User: The target is a putative bacterial PIN-family toxin from a toxin-antitoxin system, or possibly one domain of it: MRPLRVVLDTNVLLSALLFRSGRLRWIEHLWVRGQIVPLVSKATTEELIRVLEYPKFRLSPLERQTVLEAFLPFAEAVFVEGSAGSPPCRDPHDVPFLALARRGHANYLVSGDADLLSVKESPPFSIVTPEAFKTILNSIKGIQ

The starting minibinder is: MTLKELIEELKEAQKDVFKLFLQWFEQEKDDGESDEAEEELLEAARKKFKEALKRVEKAIEEEEEQ

Modelled complex:
Amino acid sequence: MRPLRVVLDTNVLLSALLFRSGRLRWIEHLWVRGQIVPLVSKATTEELIRVLEYPKFRLSPLERQTVLEAFLPFAEAVFVEGSAGSPPCRDPHDVPFLALARRGHANYLVSGDADLLSVKESPPFSIVTPEAFKTILNSIKGIQ
Amino acid sequence: MTLKELIEELKEAQKDVFKLFLQWFEQEKDDGESDEAEEELLEAARKKFKEALKRVEKAIEEEEEQ
């Protein structure tokens, strides 16, 4: 069975990795079991590393490394041209995820961000909430 | 071929992927050409990691059936 190619926005990814009683821990089980392959780029990895350093998470350097070691080996690294300079005219938080999803041939971009969910362009991938993604997966045989 | 040995192989493979990921991530960002060789090494390490994970999962399932 071929795994689904998925981009997870940073908040979704952090909820899956940091909050064991959180509603999104089931997403981690999907990549551990090989049912999805998370995609990352240098830009989205930079954002993940930066957000893990926020004081509100109270993570030591070793704990941050542990989180990255738990996730990144499951992720597929995608080279996205123009990593720093291309899209200044849109919400900067959204552009790296859209570019990654397009370049990496994602099936889904999973986000709770209203701006991403409101994109009217018809990309070759579906932009869905985590809840919608779970419903979609439950309808696909061989995923659980 | 013991579960303990398979788990150690898994841990080593996971560390190998993480190391190669960091090398890919940390290389000079305006160099758009030499990334292909590092991407191939990283992908090969990812495949080995996934295979090691499957072997551990299978071994755990076999012990639970006994």

Where does it sit?

Reply: Its two helices cover a site spanning target helix residues such as K42, T45, E46, I49 and L72 to F74, and the loop from A75 to F79. Every structure and binding effect here is a computational judgment from a predicted interface, not a measurement.

User: The first round makes F25L and L53N. Binder F25 rests on target K42, T45, E46 and I49, and L53 on target F74. Is this likely to harm binding?

Reply: Yes, it is likely harmful. L25 reaches only target K42 and T45, while N53 leaves F74 and hydrogen-bonds to the backbone of V32. Both changes give up nonpolar contact, which probably outweighs the new bond. The starting design stays.

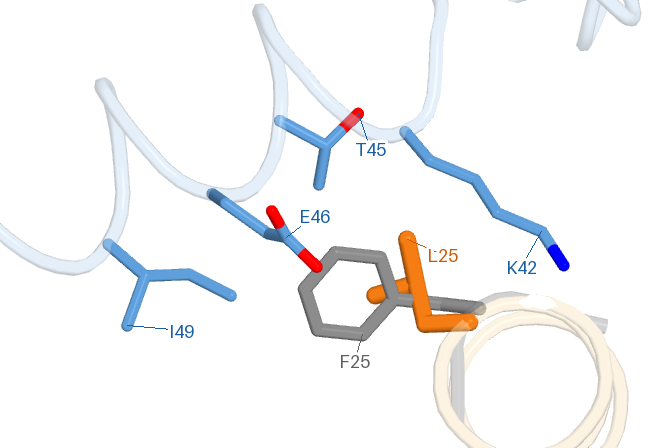
F25L beside target K42, T45, E46 and I49, with the old side chain gray, the new one orange and target residues blue. The close-ups each come from a single predicted structure, whose polar contacts are dashed; the text follows the consensus of the predictions, so the two can differ.

User: Evaluate F25D, R46T, F49L and E57K together. Besides F25's contacts, binder R46 lies on target A75 and E76, bonding to the A75 backbone. F49 covers target P73 and F74, and E57 grazes V32.

Reply: Predicted affinity falls sharply, and the binder has no reliable placement. Three large contact residues shrink at once, and aspartate would put a negative charge near target E46. Any of these could be responsible.

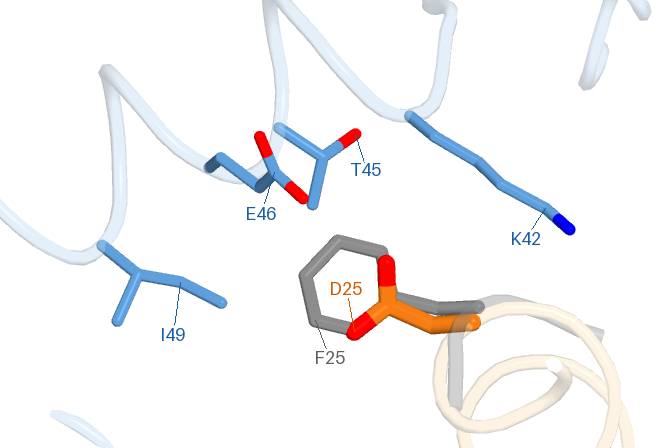
F25D, overlaid on the earlier design's pose, with target K42, T45, E46 and I49.

User: Next come L10A and Q27T. Binder L10 has no consistent target contact, and Q27, in the loop, brushes target K42. A colleague expects poorer binding. Is that so?

Reply: No, it is predicted to bind more strongly, and becomes the best design so far. A10 stays off the target, while T27 makes a backbone hydrogen bond with target K42. Threonine may favor a suitable loop shape, though L10A could contribute indirectly.

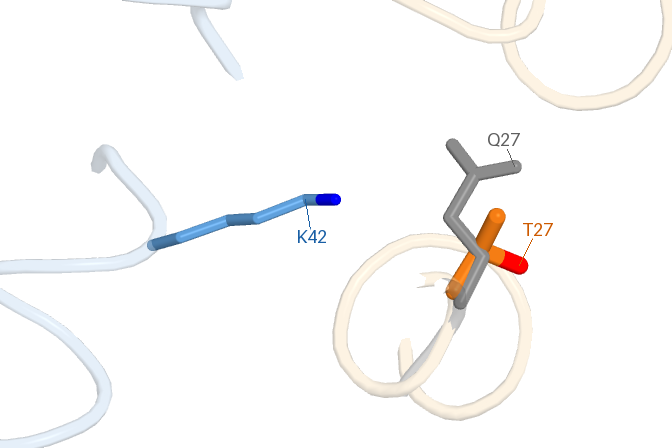
Q27T next to target K42.

User: Explain briefly what F18Y, F21Y, F25N and E33R do. Binder F18 sits against target Q65, L68, E69 and L72, and F21 against V40, T45, L72 and A77. F25 covers its usual patch, and E33 makes no lasting contact.

Reply: They severely erode predicted binding, leaving the docking uncertain. Tyrosine keeps the ring but adds a hydroxyl, which is costly to bury among leucines and valines without a partner. That may matter here, but F25 loses its ring too.

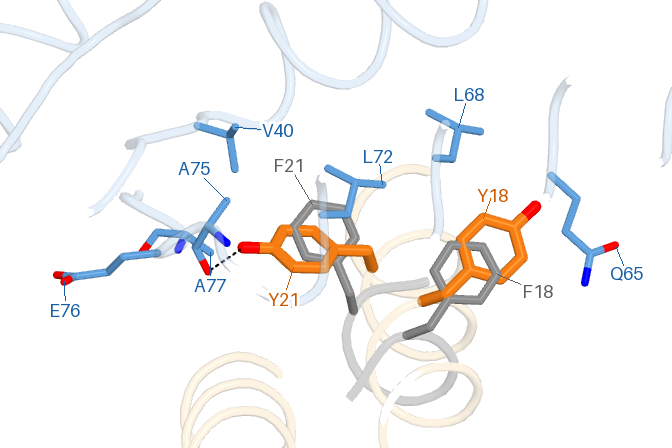
F21Y and F18Y amid target V40, Q65, L68, L72 and A77.

User: Assess whether F18K with R46F damages binding. Binder F18 packs beside target L68 and L72, and R46 bonds to the target's A75 backbone.

Reply: It does; predicted binding suffers badly, and no trustworthy complex emerges. Lysine would bring a charge against the target's leucines, while phenylalanine cannot donate arginine's hydrogen bonds. Each is a plausible cause.

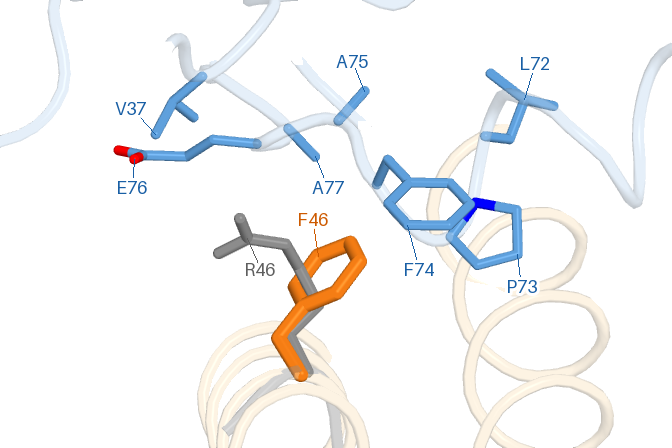
R46F, superposed on the earlier design's pose, near target F74, A75 and E76.

User: Are F18M and W24L likely to be harmful? Binder F18 contacts the target helix from Q65 to L72. W24 lies across target S41, K42 and A77, with a backbone hydrogen bond to K42.

Reply: Yes, likely very harmful, with no dependable binding position. Both replacements are hydrophobic, which suggests that greasiness alone is insufficient and that at least one of these sites needs a broad aromatic face.

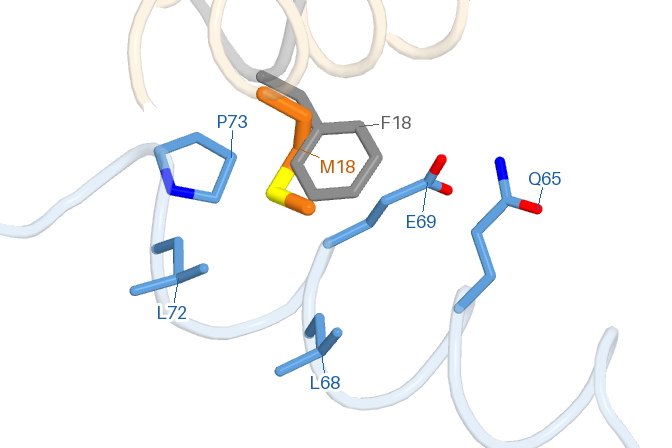
F18M with target Q65, L68, E69, L72 and P73.

User: How do F21T, F25K, E33D and R46K affect affinity? Binder F21 and F25 flank target T45, R46 touches target A75 and E76, and E33 has no regular partner.

Reply: Computed affinity drops steeply, and the model cannot place the binder with confidence. Lysine preserves the charge at 46, but two neighboring rings become polar side chains. Losing their cover over target V40, I49 and L72 is a reasonable suspect.

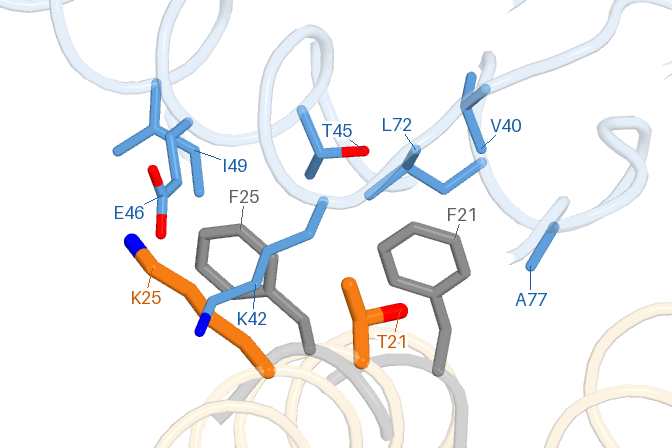
F25K and F21T near target V40, K42, T45, I49 and L72.

User: Now W24F, S34A, E40R and K50L. Of these binder residues, only W24 has steady contacts, with target S41, K42 and A77. Is my colleague right to expect weaker binding?

Reply: Yes, the prediction is far weaker. F24 only skims target K42, and A34 and R40 find no partner. L50 gains target F74, but binder F21 loses T45 and R46 loses A75, despite new packing by E39 and L42. Binder E43 also nears the like-charged target E76. The smaller ring at 24 may let the interface shift.

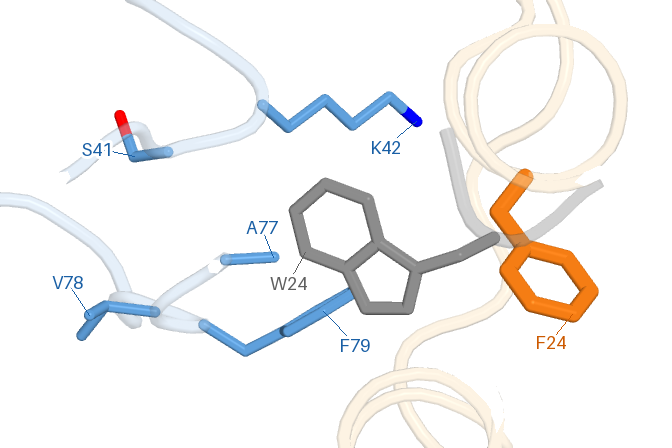
W24F beside target S41, K42, A77, V78 and F79.

User: What do S34D and F49Y do to binding? Binder S34 has no stable target contact, and F49 rests on target P73 and F74.

Reply: They greatly erode it in the prediction. Y49 still touches target P73 and F74, and D34 remains unengaged, so the contacts do not explain the loss.

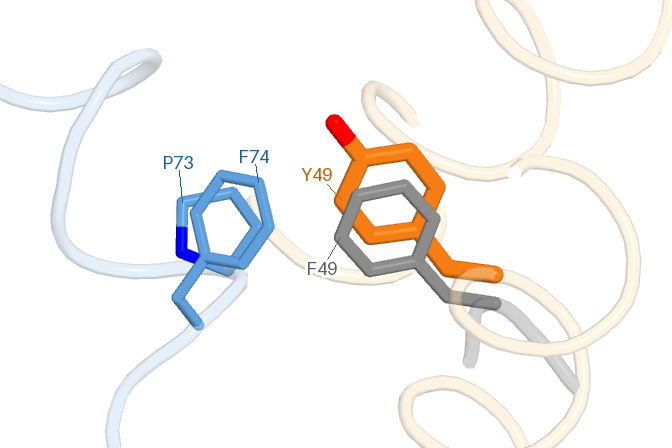
F49Y against target P73 and F74.

User: Does S34V with R46M damage binding? Binder S34 is still free of the target, while R46 lies along target A75 and E76.

Reply: It does; modelled binding suffers heavily, and the pose becomes unreliable. Methionine is long, but lacks arginine's charge and hydrogen-bond donors beside acidic target E76. Valine might also disturb the binder's loop.

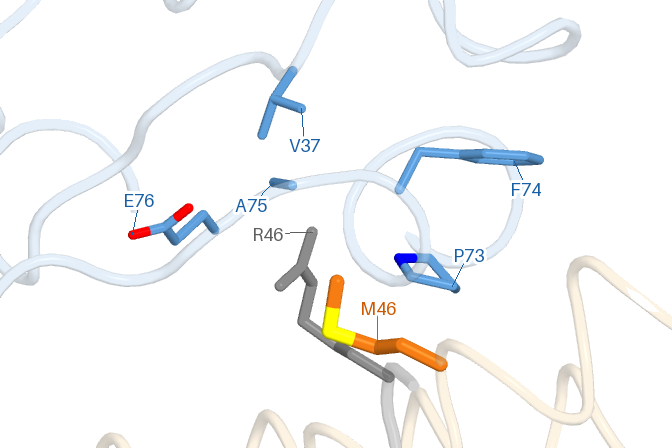
R46M near target P73, F74, A75 and E76.

User: Are Q14K, V17A, E39M and E57F likely to hurt? Binder Q14 bonds to the target's E69 backbone and, like V17, touches P73. E39 grazes target F79, and E57 has no firm contact in this design.

Reply: No, they are likely beneficial, giving a new best design so far. K14 and A17 keep target P73, though the E69 bond goes. M39 settles on target A77, V78 and F79, and F57 on V32 and R33. Binder F18 gains target P73 and D35 forms a salt bridge with K42, while F21 loses A77, R46 loses A75 and E43 approaches E76. Replacing two glutamates with nonpolar side chains probably helps by widening the packed surface, though neither is tested alone.

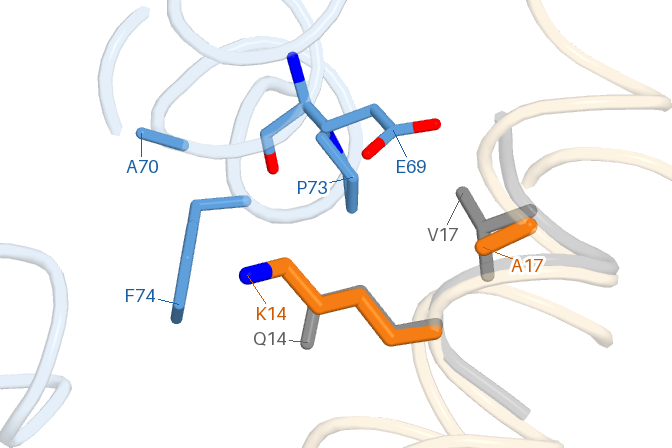
Q14K and V17A with target E69, A70, P73 and F74.

User: Evaluate D16E plus W24E. Binder D16 makes no sustained contact, and W24 spans target S41, K42 and A77.

Reply: Expected affinity decreases greatly, with no convincing docked structure. Glutamate could in principle pair with target K42, but it lacks tryptophan's flat surface. That seems a likelier cause than the conservative D16E.

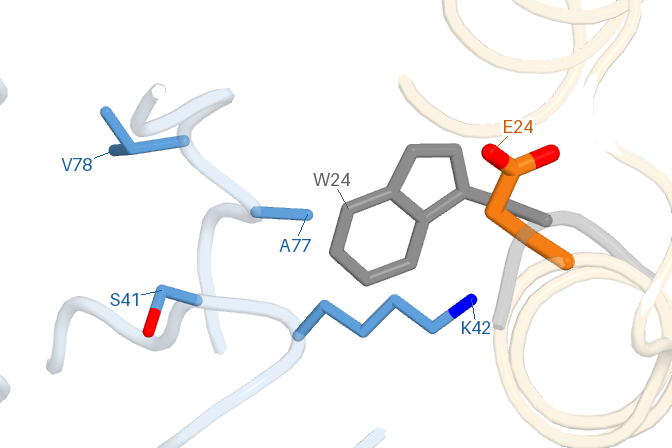
W24E beside target S41, K42, A77 and V78.

User: My colleague thinks K14R, F25H, M39R and R46I weaken binding. Binder K14 touches target P73, F25 covers K42, T45, E46 and I49, M39 covers A77 to F79, and R46 now forms a salt bridge with E76. Do you agree?

Reply: Yes, predicted binding is much poorer. R14 adds target E69, but H25 loses K42, R39 loses F79, and I46 trades E76 for P73. The binder's F18 and F21 contacts also rearrange, and K50 bonds to the target's F74 backbone. The lost packing and salt bridge probably outweigh the gains.

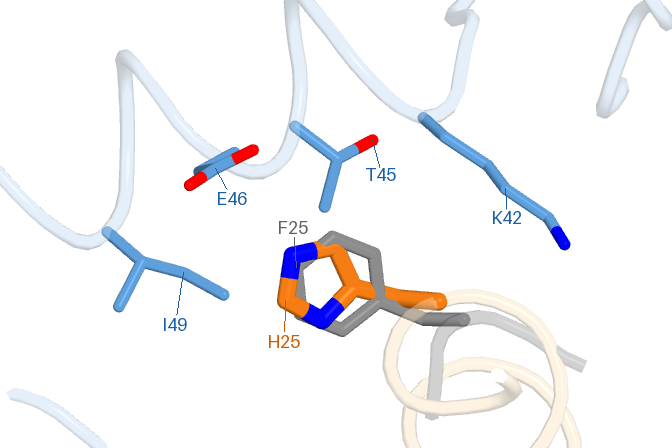
F25H with target K42, T45, E46 and I49.

User: How do K14A and F25M change binding? Binder K14 leans on target P73, and F25 stretches from target K42 to I49.

Reply: They erode predicted binding. A14 keeps target P73, although binder F18 loses it. M25 retains target K42, T45 and E46 but misses I49, as leucine did. Phenylalanine may simply fill this patch better, though K14A could share the cost.

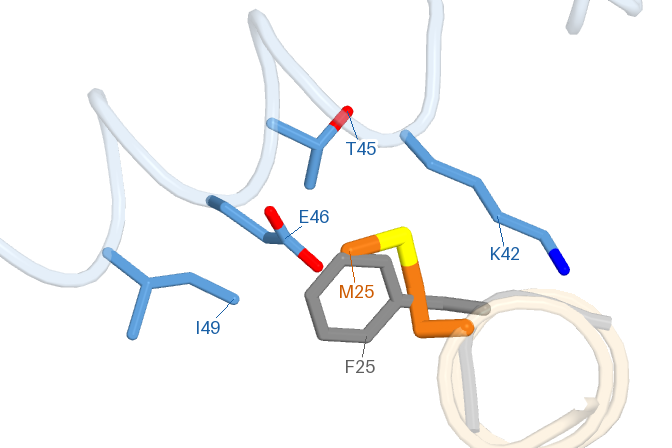
F25M with target K42, T45, E46 and I49.

User: Assess whether K29E with K50L does damage. Binder K29 just reaches target K42, and K50 lightly touches target W31, G34 and F74.

Reply: It doesn't; predicted binding improves, and this is now the best design so far. E29 forms a salt bridge with target K42 and packs against F79. L50 rests on target F74, and binder R46 bonds to that residue's backbone. Turning like charges into an attractive pair plausibly helps, as may the nonpolar contact. K50L appeared earlier in a much weaker variant, so it cannot ensure a gain by itself.

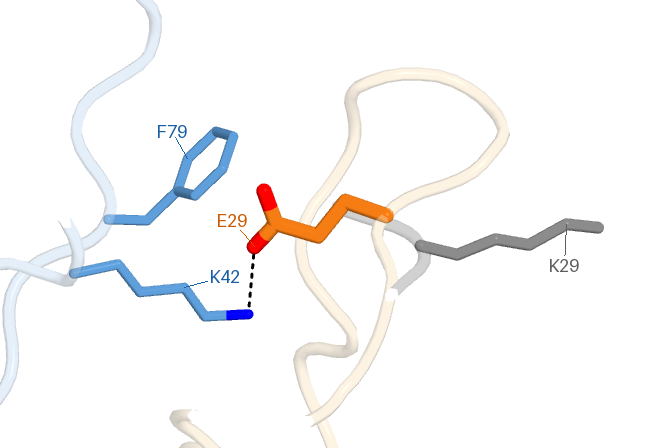
K29E beside target K42 and F79.

User: Are L42Q, R46Y, L50K and F57M likely to be harmful? Binder L42 brushes target A77, R46 bonds to F74 and pairs with E76, L50 packs against F74, and F57 covers V32 and R33.

Reply: Yes, likely harmful. Y46 lies on target A75 and E76 without arginine's polar bonds, and Q42, K50 and M57 make only glancing contacts. Binder F21 regains target A77, but K14 loses a renewed bond to E69, W24 loses S41, and E29 loses its salt bridge. The cost is probably spread across several positions.

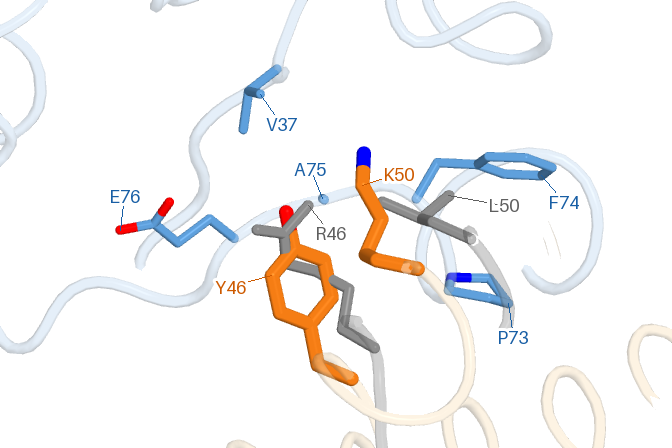
R46Y and L50K near target V37, F74, A75 and E76.

User: Which design is best overall?

Reply: The one carrying L10A, Q14K, V17A, Q27T, K29E, E39M, K50L and E57F. Its modelled interface is confident, and its predicted binding is far better than the start's: MTLKELIEEAKEAKKDAFKLFLQWFETEEDDGESDEAEMELLEAARKKFLEALKRVFKAIEEEEEQ

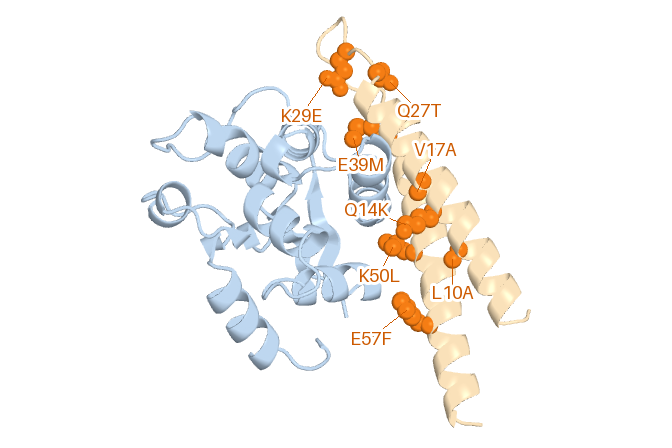
The whole final complex, with the target pale blue, the binder pale orange and side chains that differ from the start as orange spheres.

User: What does this target want from a binder?

Reply: The predictions favor an aromatic core on the first helix: F18 against target L68 and L72, F21 against V40, T45 and L72, W24 across S41, K42 and A77, and F25 reaching I49. On the second helix, they favor nonpolar F49, L50 and L53 around target F74, with M39 on A77 to F79 and F57 on V32 and R33 extending the edges. Charges suit places with an opposite partner: binder E29 by target K42, and R46 by target E76. Binder T27 adds a backbone bond, while position 17 tolerates alanine.

They disfavor shrinking the core rings, making them polar or charged, and replacing R46. Even variants with phenylalanine changed to tyrosine fare poorly. Because the changes always come in groups, each single-position preference remains an inference.